User: The target is 2-amino-4-hydroxy-6-hydroxymethyldihydropteridine pyrophosphokinase from Gammaproteobacteria.

Target sequence: MTRAYVSIGSNIEPARHVRHAVAALRERFDPLAISPVYETPAVGFDGDNFYNLVVGFDTELPPERLTEIFHAIEAEAGRRRGGKRFSARTLDIDLLTWGDTVRESPPPALPRGEILKYAFVLKPLADLAPAAVHPTAGRTYAELWHGFTGDGGLQRRDLALEG

Starting minibinder sequence: NKLREKLLRDFYKEVEKAAKIVSDSPEDIEFLKESTKDFEKYIEMAGNNNEVMELVFDFFKKDVEDMLEDYMIAKRLAQ

Predicted structure:
């Protein structure tokens, strides 16, 4: 059993697509830990706000199988790949960490670099797993959030995902 | 702008690396060409806003990584 943390993001019908993703993940991974949902403003371009959250679960599946499952859920939500509008995301599901694994290849790269770069990833992860340690930074997510500069414009959203 | 020049170089390196991996897939090569054109457009539209430039870079880099993951899944399933 390995602990996985996964980010979920959407800016097209975000409440609907986030609920879809959580429901689909809960069917495969139970119990599923779910962070608060955060809304972030579109930055630098016209676009809808993103909803972002993190989920956690224990699994025996390797990263490659998890990625395959996540891409299938994204496809169910109608996500299109290729030559695209920058800000249009029906649903993004990304593996953030898989235990303490550190690798740049093969894909997915772990831990995901965005954890340390963006409040919309770090804050929900720290809410969910404050005492968990980032594999390369060697600090807990609570500590990393406490030292994080700015709040990225995050606004907590009350979205019913339990149950 | 020094950040934009660095991000362009880094993105071209990512695309070059990906193109070698997916060299047998014309569809994925076309994806990389279109993604590069879009990246160049949006990184210029970011002006001198470093935060937006970084978001644009990470957004398009993620698209390339997702394509690579799909390519690897397809290769695994074909075995």
């Amino acid at each position: 059993m390995t602990r996985a943390y996964v980010s979920i993001g959407s800016n097209i019908e975000p409440a609907r697509h986030v609920r879809h993703a959580v429901a689909a993940l809960r069917e495969r991974f139970d119990p599923l830990a779910i962070s608060p949902v955060y809304e972030t403003p579109a930055v630098g371009f016209d676009g809808d706000n993103f909803y972002n959250l993190v989920v956690g679960f224990d699994t025996e599946l390797p990263p490659e199988r998890l990625t395959e499952i996540f891409h299938a859920i994204e496809a169910e939500a109608g996500r299109r790949r290729g030559g695209k509008r920058f800000s249009a995301r029906t649903l993004d599901i990304d593996l953030l960490t898989w235990g303490d694994t550190v690798r740049e290849s093969p894909p997915p790269a772990l831990p995901r670099g965005e954890i340390l770069k963006y409040a919309f990833v770090l804050k929900p992860l720290a809410d969910l797993a404050p005492a968990a340690v980032h594999p390369t930074a060697g600090r807990t997510y609570a500590e990393l959030w406490h030292g994080f500069t700015g709040d990225g414009g995050l606004q907590r959203r009350d979205l019913a995902l339990e149950g | 702008n020094k950040l934009r020049e660095k991000l362009l170089r880094d993105f071209y390196k990512e695309v070059e690396k990906a193109a070698k991996i997916v060299s047998d897939s014309p569809e994925d090569i076309e994806f990389l060409k279109e993604s590069t054109k879009d990246f160049e457009k949006y990184i210029e539209m970011a002006g001198n806003n470093n935060e937006v430039m970084e978001l644009v870079f990470d957004f398009f880099k993620k698209d390339v990584e997702d394509m690579l993951e799909d390519y690897m899944i397809a290769k695994r399933l074909a075995q």

Model: All structures and outcomes discussed here are computed predictions, plausible but untested by experiment.

User: The first trial changes the binder's phenylalanine 31, in helix 2, to threonine. What happens?

Model: Predicted binding is essentially unchanged. Phe31 rests against the target's Arg81 and Gly82, whereas threonine only grazes its Arg85, which suggests that the ring contributes little. The starting design remains the parent sequence, the best so far, on which the next change is made.

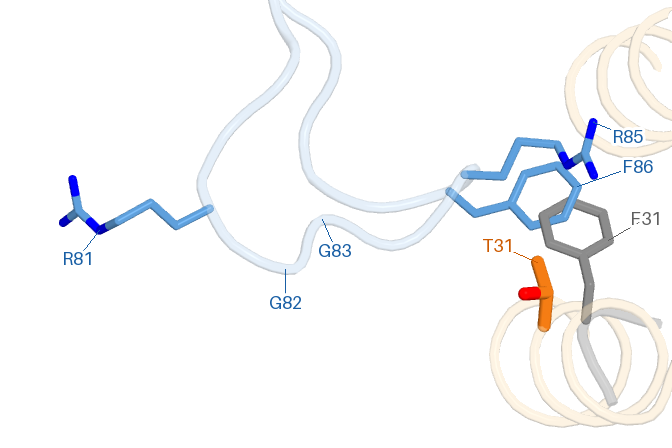
Phenylalanine 31 (gray) to threonine (orange), with target residues including Arg81, Gly82 and Arg85 in blue. Each close-up shows one of several predicted models, with close polar atoms joined by dashes; some don't hold up in repeat predictions, and the text doesn't count them.

User: What about aspartate 70 to proline, in helix 3?

Model: It scores far below the parent sequence and is dropped. Asp70 forms a hydrogen bond with the target's His71 and a salt bridge with its Arg81. With proline, the binder cannot be placed reliably, so there are no new contacts to interpret. Proline lacks a backbone amide hydrogen and probably disrupts the helix that carries most of the interface.

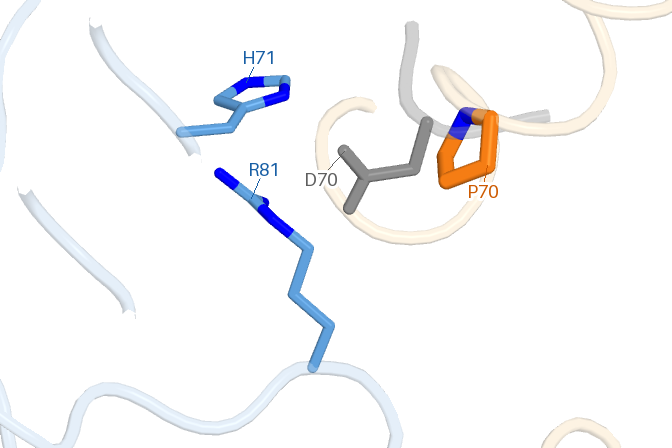
Aspartate 70 to proline, with the target's His71 and Arg81.

User: How does glutamate 51 to phenylalanine fare?

Model: Predicted binding is improved, and this becomes the parent sequence. Glu51, early in helix 3, has no stable partner, while phenylalanine lies against Tyr118 in a target loop. The binder also gains a backbone hydrogen bond from Leu55 to that tyrosine, and its Lys62 meets the target's Arg112. The likely benefit is that an aromatic ring covers the tyrosine better than a carboxylate can.

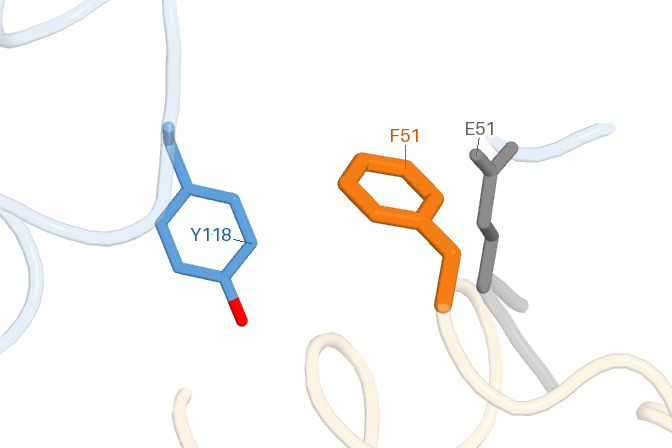
Glutamate 51 to phenylalanine, with the target's Tyr118.

User: And glutamate 69 to aspartate, further along helix 3?

Model: Predicted affinity is much lower, so the change is not kept. Glu69 lies along the target's Thr67, His71 and Pro107 and hydrogen bonds to the histidine. Aspartate touches only His71, without that bond. Since the charge is the same, the loss probably comes from the shorter reach and smaller nonpolar surface.

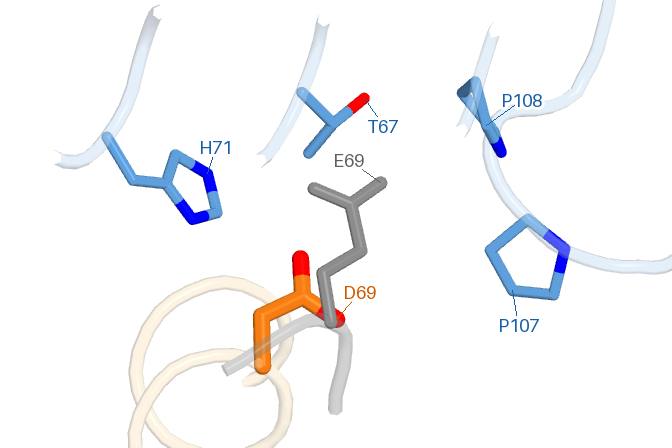
Glutamate 69 to aspartate, with the target's Thr67, His71, Pro107 and Pro108.

User: What does leucine 55 to serine do?

Model: It reduces predicted binding, and leucine stays. From helix 3, Leu55 nestles against the target's Tyr118 and Phe120, while serine contacts only its Val43. The backbone hydrogen bonds from binder positions 54 and 55 to Tyr118 also disappear. A small polar side chain seems unable to hold the helix against this aromatic patch.

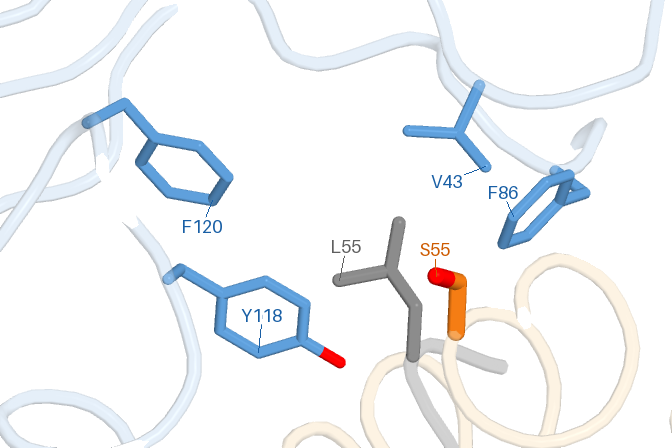
Leucine 55 to serine, with the target's Val43, Phe86, Tyr118 and Phe120.

User: What comes of changing glutamate 69 to isoleucine?

Model: This variant scores above the parent sequence and replaces it. Isoleucine gives up the hydrogen bond to the target's His71, keeps contact with Thr67 and Pro107, and adds Pro108. Proline rings and a threonine methyl group offer a largely nonpolar surface, which plausibly suits a branched hydrocarbon better than an acid. The gain comes despite a lost salt bridge between the binder's Asp63 and the target's Arg89.

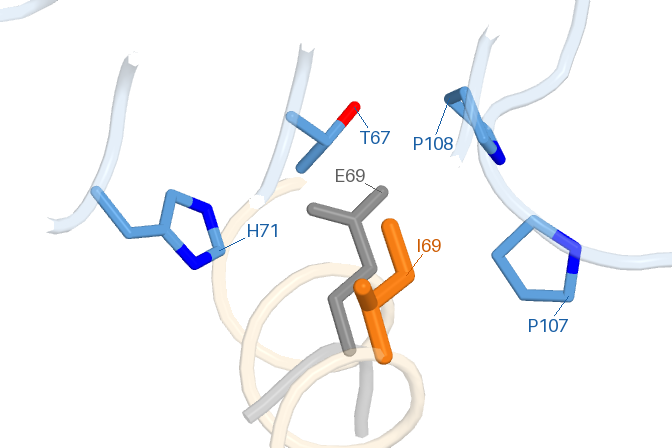
Glutamate 69 to isoleucine, with the target's Thr67, His71, Pro107 and Pro108.

User: How about leucine 55 to methionine?

Model: Predicted affinity is about the same, so the parent sequence stands. Leucine here touches the target's Val43, Tyr118 and Phe120. Methionine retains only Tyr118, along with the backbone hydrogen bond to it. Taken with the serine result, this suggests that a sizeable hydrophobic group against the tyrosine is what matters most at this position.

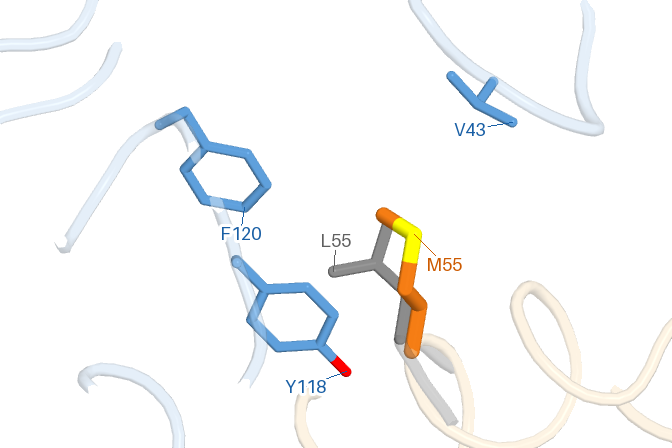
Leucine 55 to methionine, with the target's Val43, Tyr118 and Phe120.

User: What happens next door, with glutamate 54 to asparagine?

Model: It scores level with the parent sequence and is not adopted. Asparagine loses glutamate's contact and salt bridge with the target's Lys117 but preserves the backbone hydrogen bond to its Tyr118. The salt bridge appears dispensable, perhaps because the binder's Asp58 pairs with the same lysine.

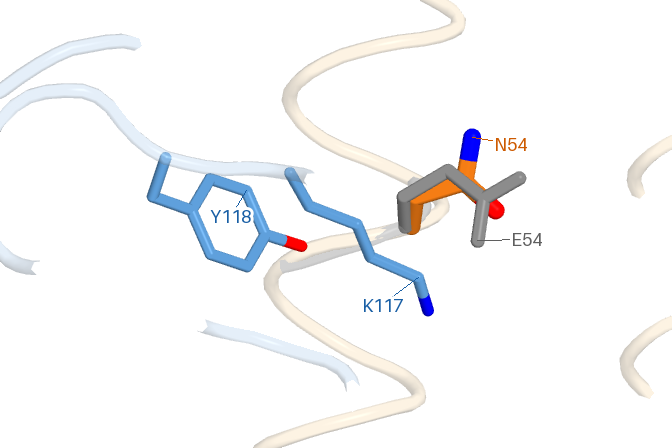
Glutamate 54 to asparagine, with the target's Lys117 and Tyr118.

User: And tyrosine 42 to leucine, in helix 2?

Model: Predicted binding is unchanged, and tyrosine is retained. Both side chains sit against the target's Phe45 and Phe86. Those rings seem to need a hydrophobic neighbor, with no particular demand for a hydroxyl or another aromatic ring.

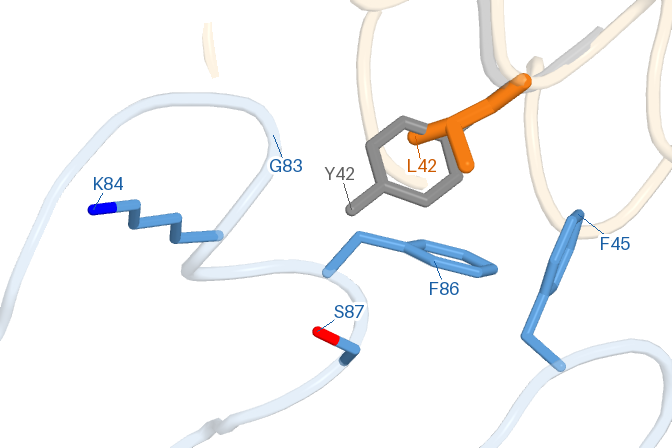
Tyrosine 42 to leucine, with target residues including Phe45 and Phe86.

User: What is the effect of phenylalanine 31 to glutamate?

Model: There is no appreciable shift in predicted affinity, so Phe31 stays. In the current parent sequence it only brushes the target's Arg81 and Arg85, and glutamate finds no lasting partner despite those positive charges. Elsewhere, the binder's Asp63 regains its salt bridge to the target's Arg89, and the binder's Glu65 reaches the target's Pro107 and Ala109, without net benefit. As with threonine, position 31 looks peripheral.

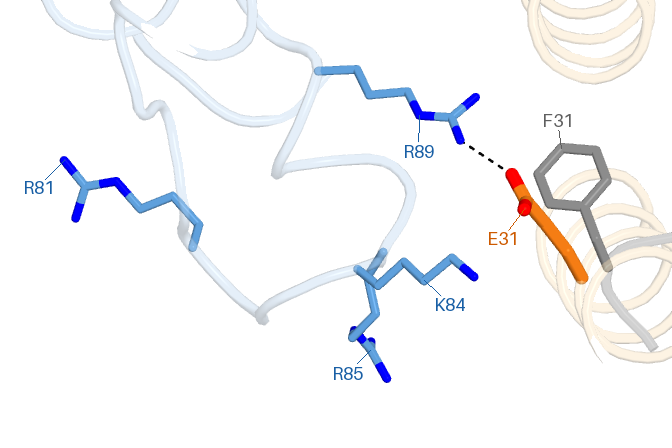
Phenylalanine 31 to glutamate, with the target's Arg81, Lys84, Arg85 and Arg89.

User: How does isoleucine 69 to phenylalanine compare?

Model: The two score about equally, and isoleucine remains. The ring keeps the target's Thr67 and Pro107, loses Pro108, and extends to Glu64, Glu68 and His71. Meanwhile the binder's Leu68 loses contact with the target's Pro107. The wider footprint may add nothing because it trades nonpolar proline surface for more polar neighbors.

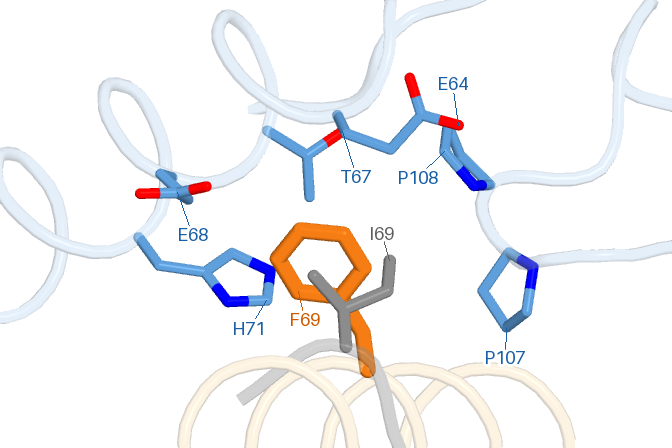
Isoleucine 69 to phenylalanine, with the target's Glu64, Thr67, Glu68, His71, Pro107 and Pro108.

User: What about glutamate 54 to aspartate?

Model: Predicted binding holds steady, and the parent sequence is kept. The shorter acid no longer pairs with the target's Lys117, but the backbone hydrogen bond to its Tyr118 survives. This agrees with the asparagine trial: the backbone at position 54 probably matters more than the side chain.

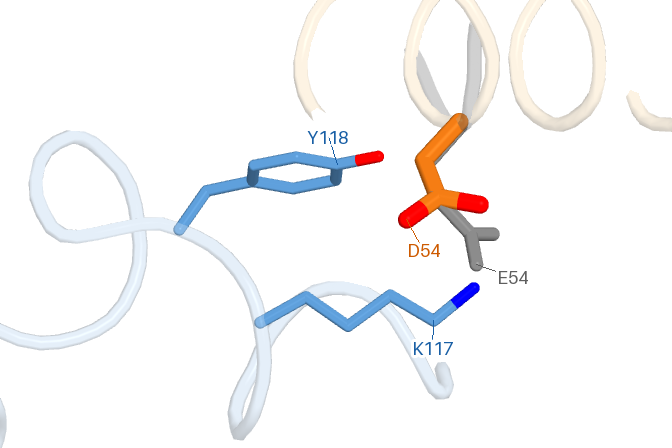
Glutamate 54 to aspartate, with the target's Lys117 and Tyr118.

User: And leucine 77 to lysine, near the end of helix 3?

Model: Predicted affinity is higher, and Lys77 joins Phe51 and Ile69 in the parent sequence. Leucine makes no consistent contact, whereas lysine forms a salt bridge with Glu68 on a target helix. Its long, positively charged side chain likely adds an anchor at this end of the interface, and no other contact is lost.

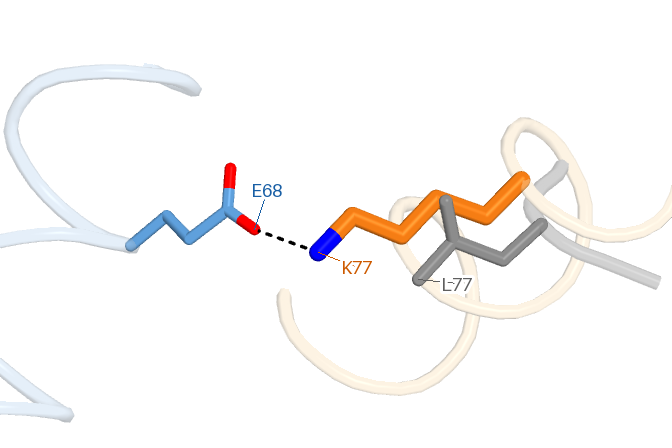
Leucine 77 to lysine, with the target's Glu68.

User: What does phenylalanine 51 to tyrosine do?

Model: It leaves predicted binding unchanged and is not carried forward. Phenylalanine now touches the target's Val43 and Tyr118, while tyrosine keeps only Tyr118. Ring contact with that residue seems to be the useful feature, and the added hydroxyl brings no evident advantage.

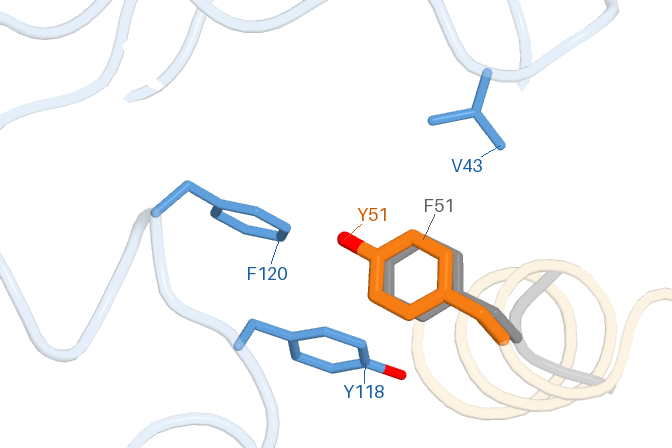
Phenylalanine 51 to tyrosine, with the target's Val43, Tyr118 and Phe120.

User: How does aspartate 58 to glutamate fare, in helix 3?

Model: Predicted binding is sharply reduced, so Asp58 stays. Both acids pair with the target's Lys117 and lie near its like-charged Glu114. But aspartate hydrogen bonds to the target's Tyr118, while glutamate merely leans against it. The binder's Glu54 and Leu55 also lose their backbone hydrogen bonds to that tyrosine, and Glu54 loses its salt bridge. The extra methylene apparently pushes a closely fitted network out of alignment.

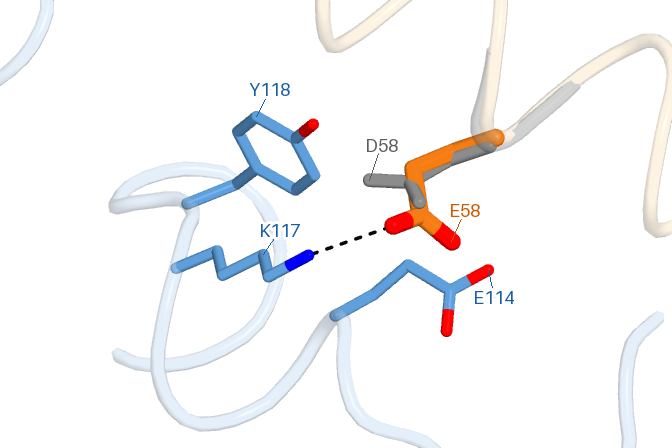
Aspartate 58 to glutamate, with the target's Glu114, Lys117 and Tyr118.

User: What about phenylalanine 60 to isoleucine, in the same helix?

Model: It scores on a par with the parent sequence, which stays in place. Isoleucine contacts the target's Phe86 just as phenylalanine does, so an aromatic ring does not appear necessary here.

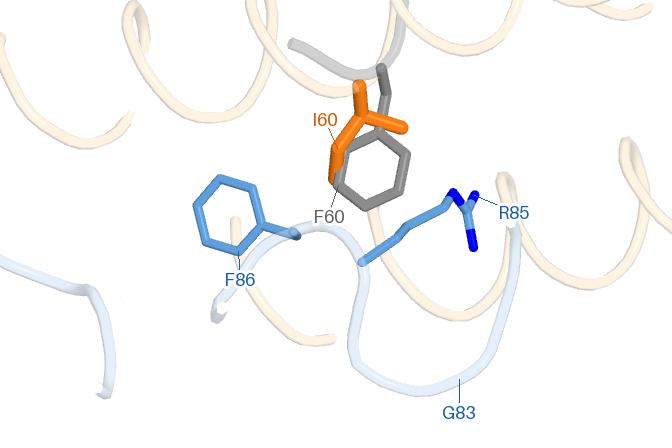
Phenylalanine 60 to isoleucine, with the target's Gly83, Arg85 and Phe86.

User: And phenylalanine 60 to threonine?

Model: Again predicted affinity is similar, and Phe60 is retained. The smaller, more polar threonine has only a glancing contact with the target's Phe86. That loss may be tolerated because the binder's Tyr42, Val56 and Phe59 also meet the same residue.

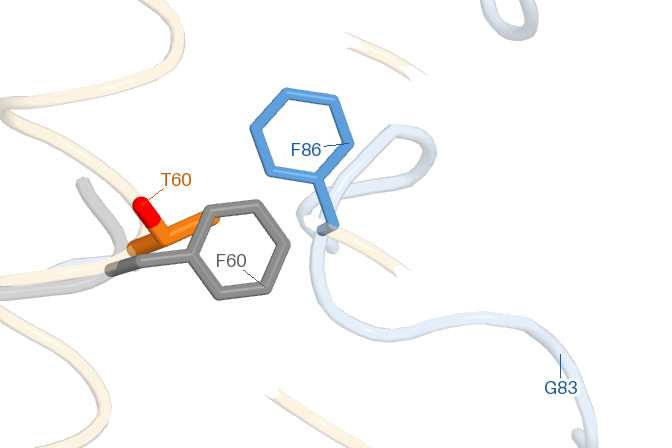
Phenylalanine 60 to threonine, with the target's Gly83 and Phe86.

User: What happens with isoleucine 69 to tryptophan?

Model: This variant scores far below the parent sequence and is discarded. Tryptophan loses the target's Pro108 and spreads over its Glu64, Thr67, Glu68, His71 and Pro107, while the binder's Leu68 comes away from Pro107. The tolerated phenylalanine has the same partners, so the contacts alone do not explain the drop. The larger indole may simply be too bulky to fit well.

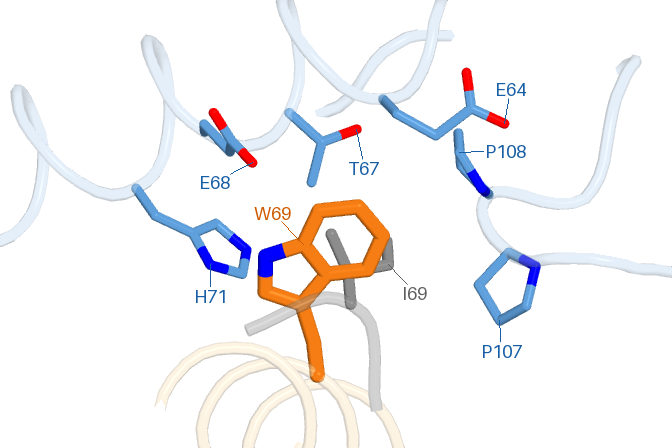
Isoleucine 69 to tryptophan, with the target's Glu64, Thr67, Glu68, His71, Pro107 and Pro108.

User: Which design comes out best overall?

Model: The one combining glutamate 51 to phenylalanine, glutamate 69 to isoleucine and leucine 77 to lysine. It scores far above the starting design, and its interface is predicted with confidence.

Final sequence: NKLREKLLRDFYKEVEKAAKIVSDSPEDIEFLKESTKDFEKYIEMAGNNNFVMELVFDFFKKDVEDMLIDYMIAKRKAQ

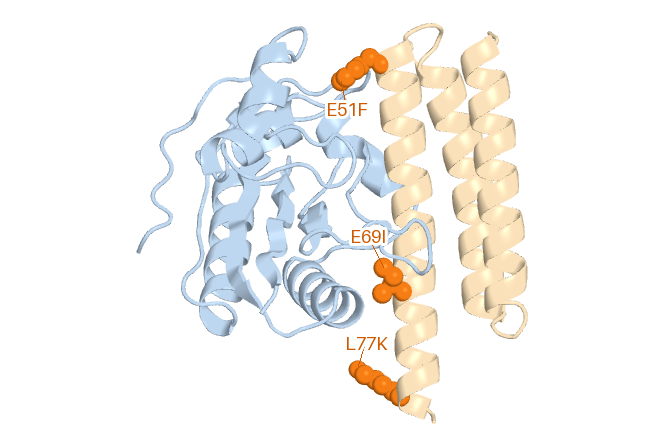
The whole final complex, with the target in pale blue, the binder in pale orange and the side chains that differ from the start as orange spheres.

User: So what does this target want from a binder?

Model: The predictions favor an unbroken helix 3 that is anchored at both ends. At one end, the target's Tyr118 is best served by an aromatic ring at binder position 51, leucine or methionine at 55, and aspartate at 58, with the backbone hydrogen bonds from 54 and 55 preserved. At the other, the target's Thr67 and Pro107 suit isoleucine or phenylalanine at binder position 69, and its Glu68 suits lysine at 77.

Between them, the binder's Lys62 and Glu65 pair with the target's Asp94 and Arg112, and the binder's Met45, Val52, Val56 and Phe59 cover the patch around the target's Phe45 and Phe86, though no trial tests these positions. Binder positions 31, 54 and 60 tolerate the replacements tried, and 42 accepts leucine in place of tyrosine.

The predictions argue against serine at 55, glutamate at 58, aspartate or tryptophan at 69, and proline at 70. Keeping the charge is no guarantee of keeping the fit: at 58 and 69, a difference of one methylene is enough to lower predicted affinity greatly.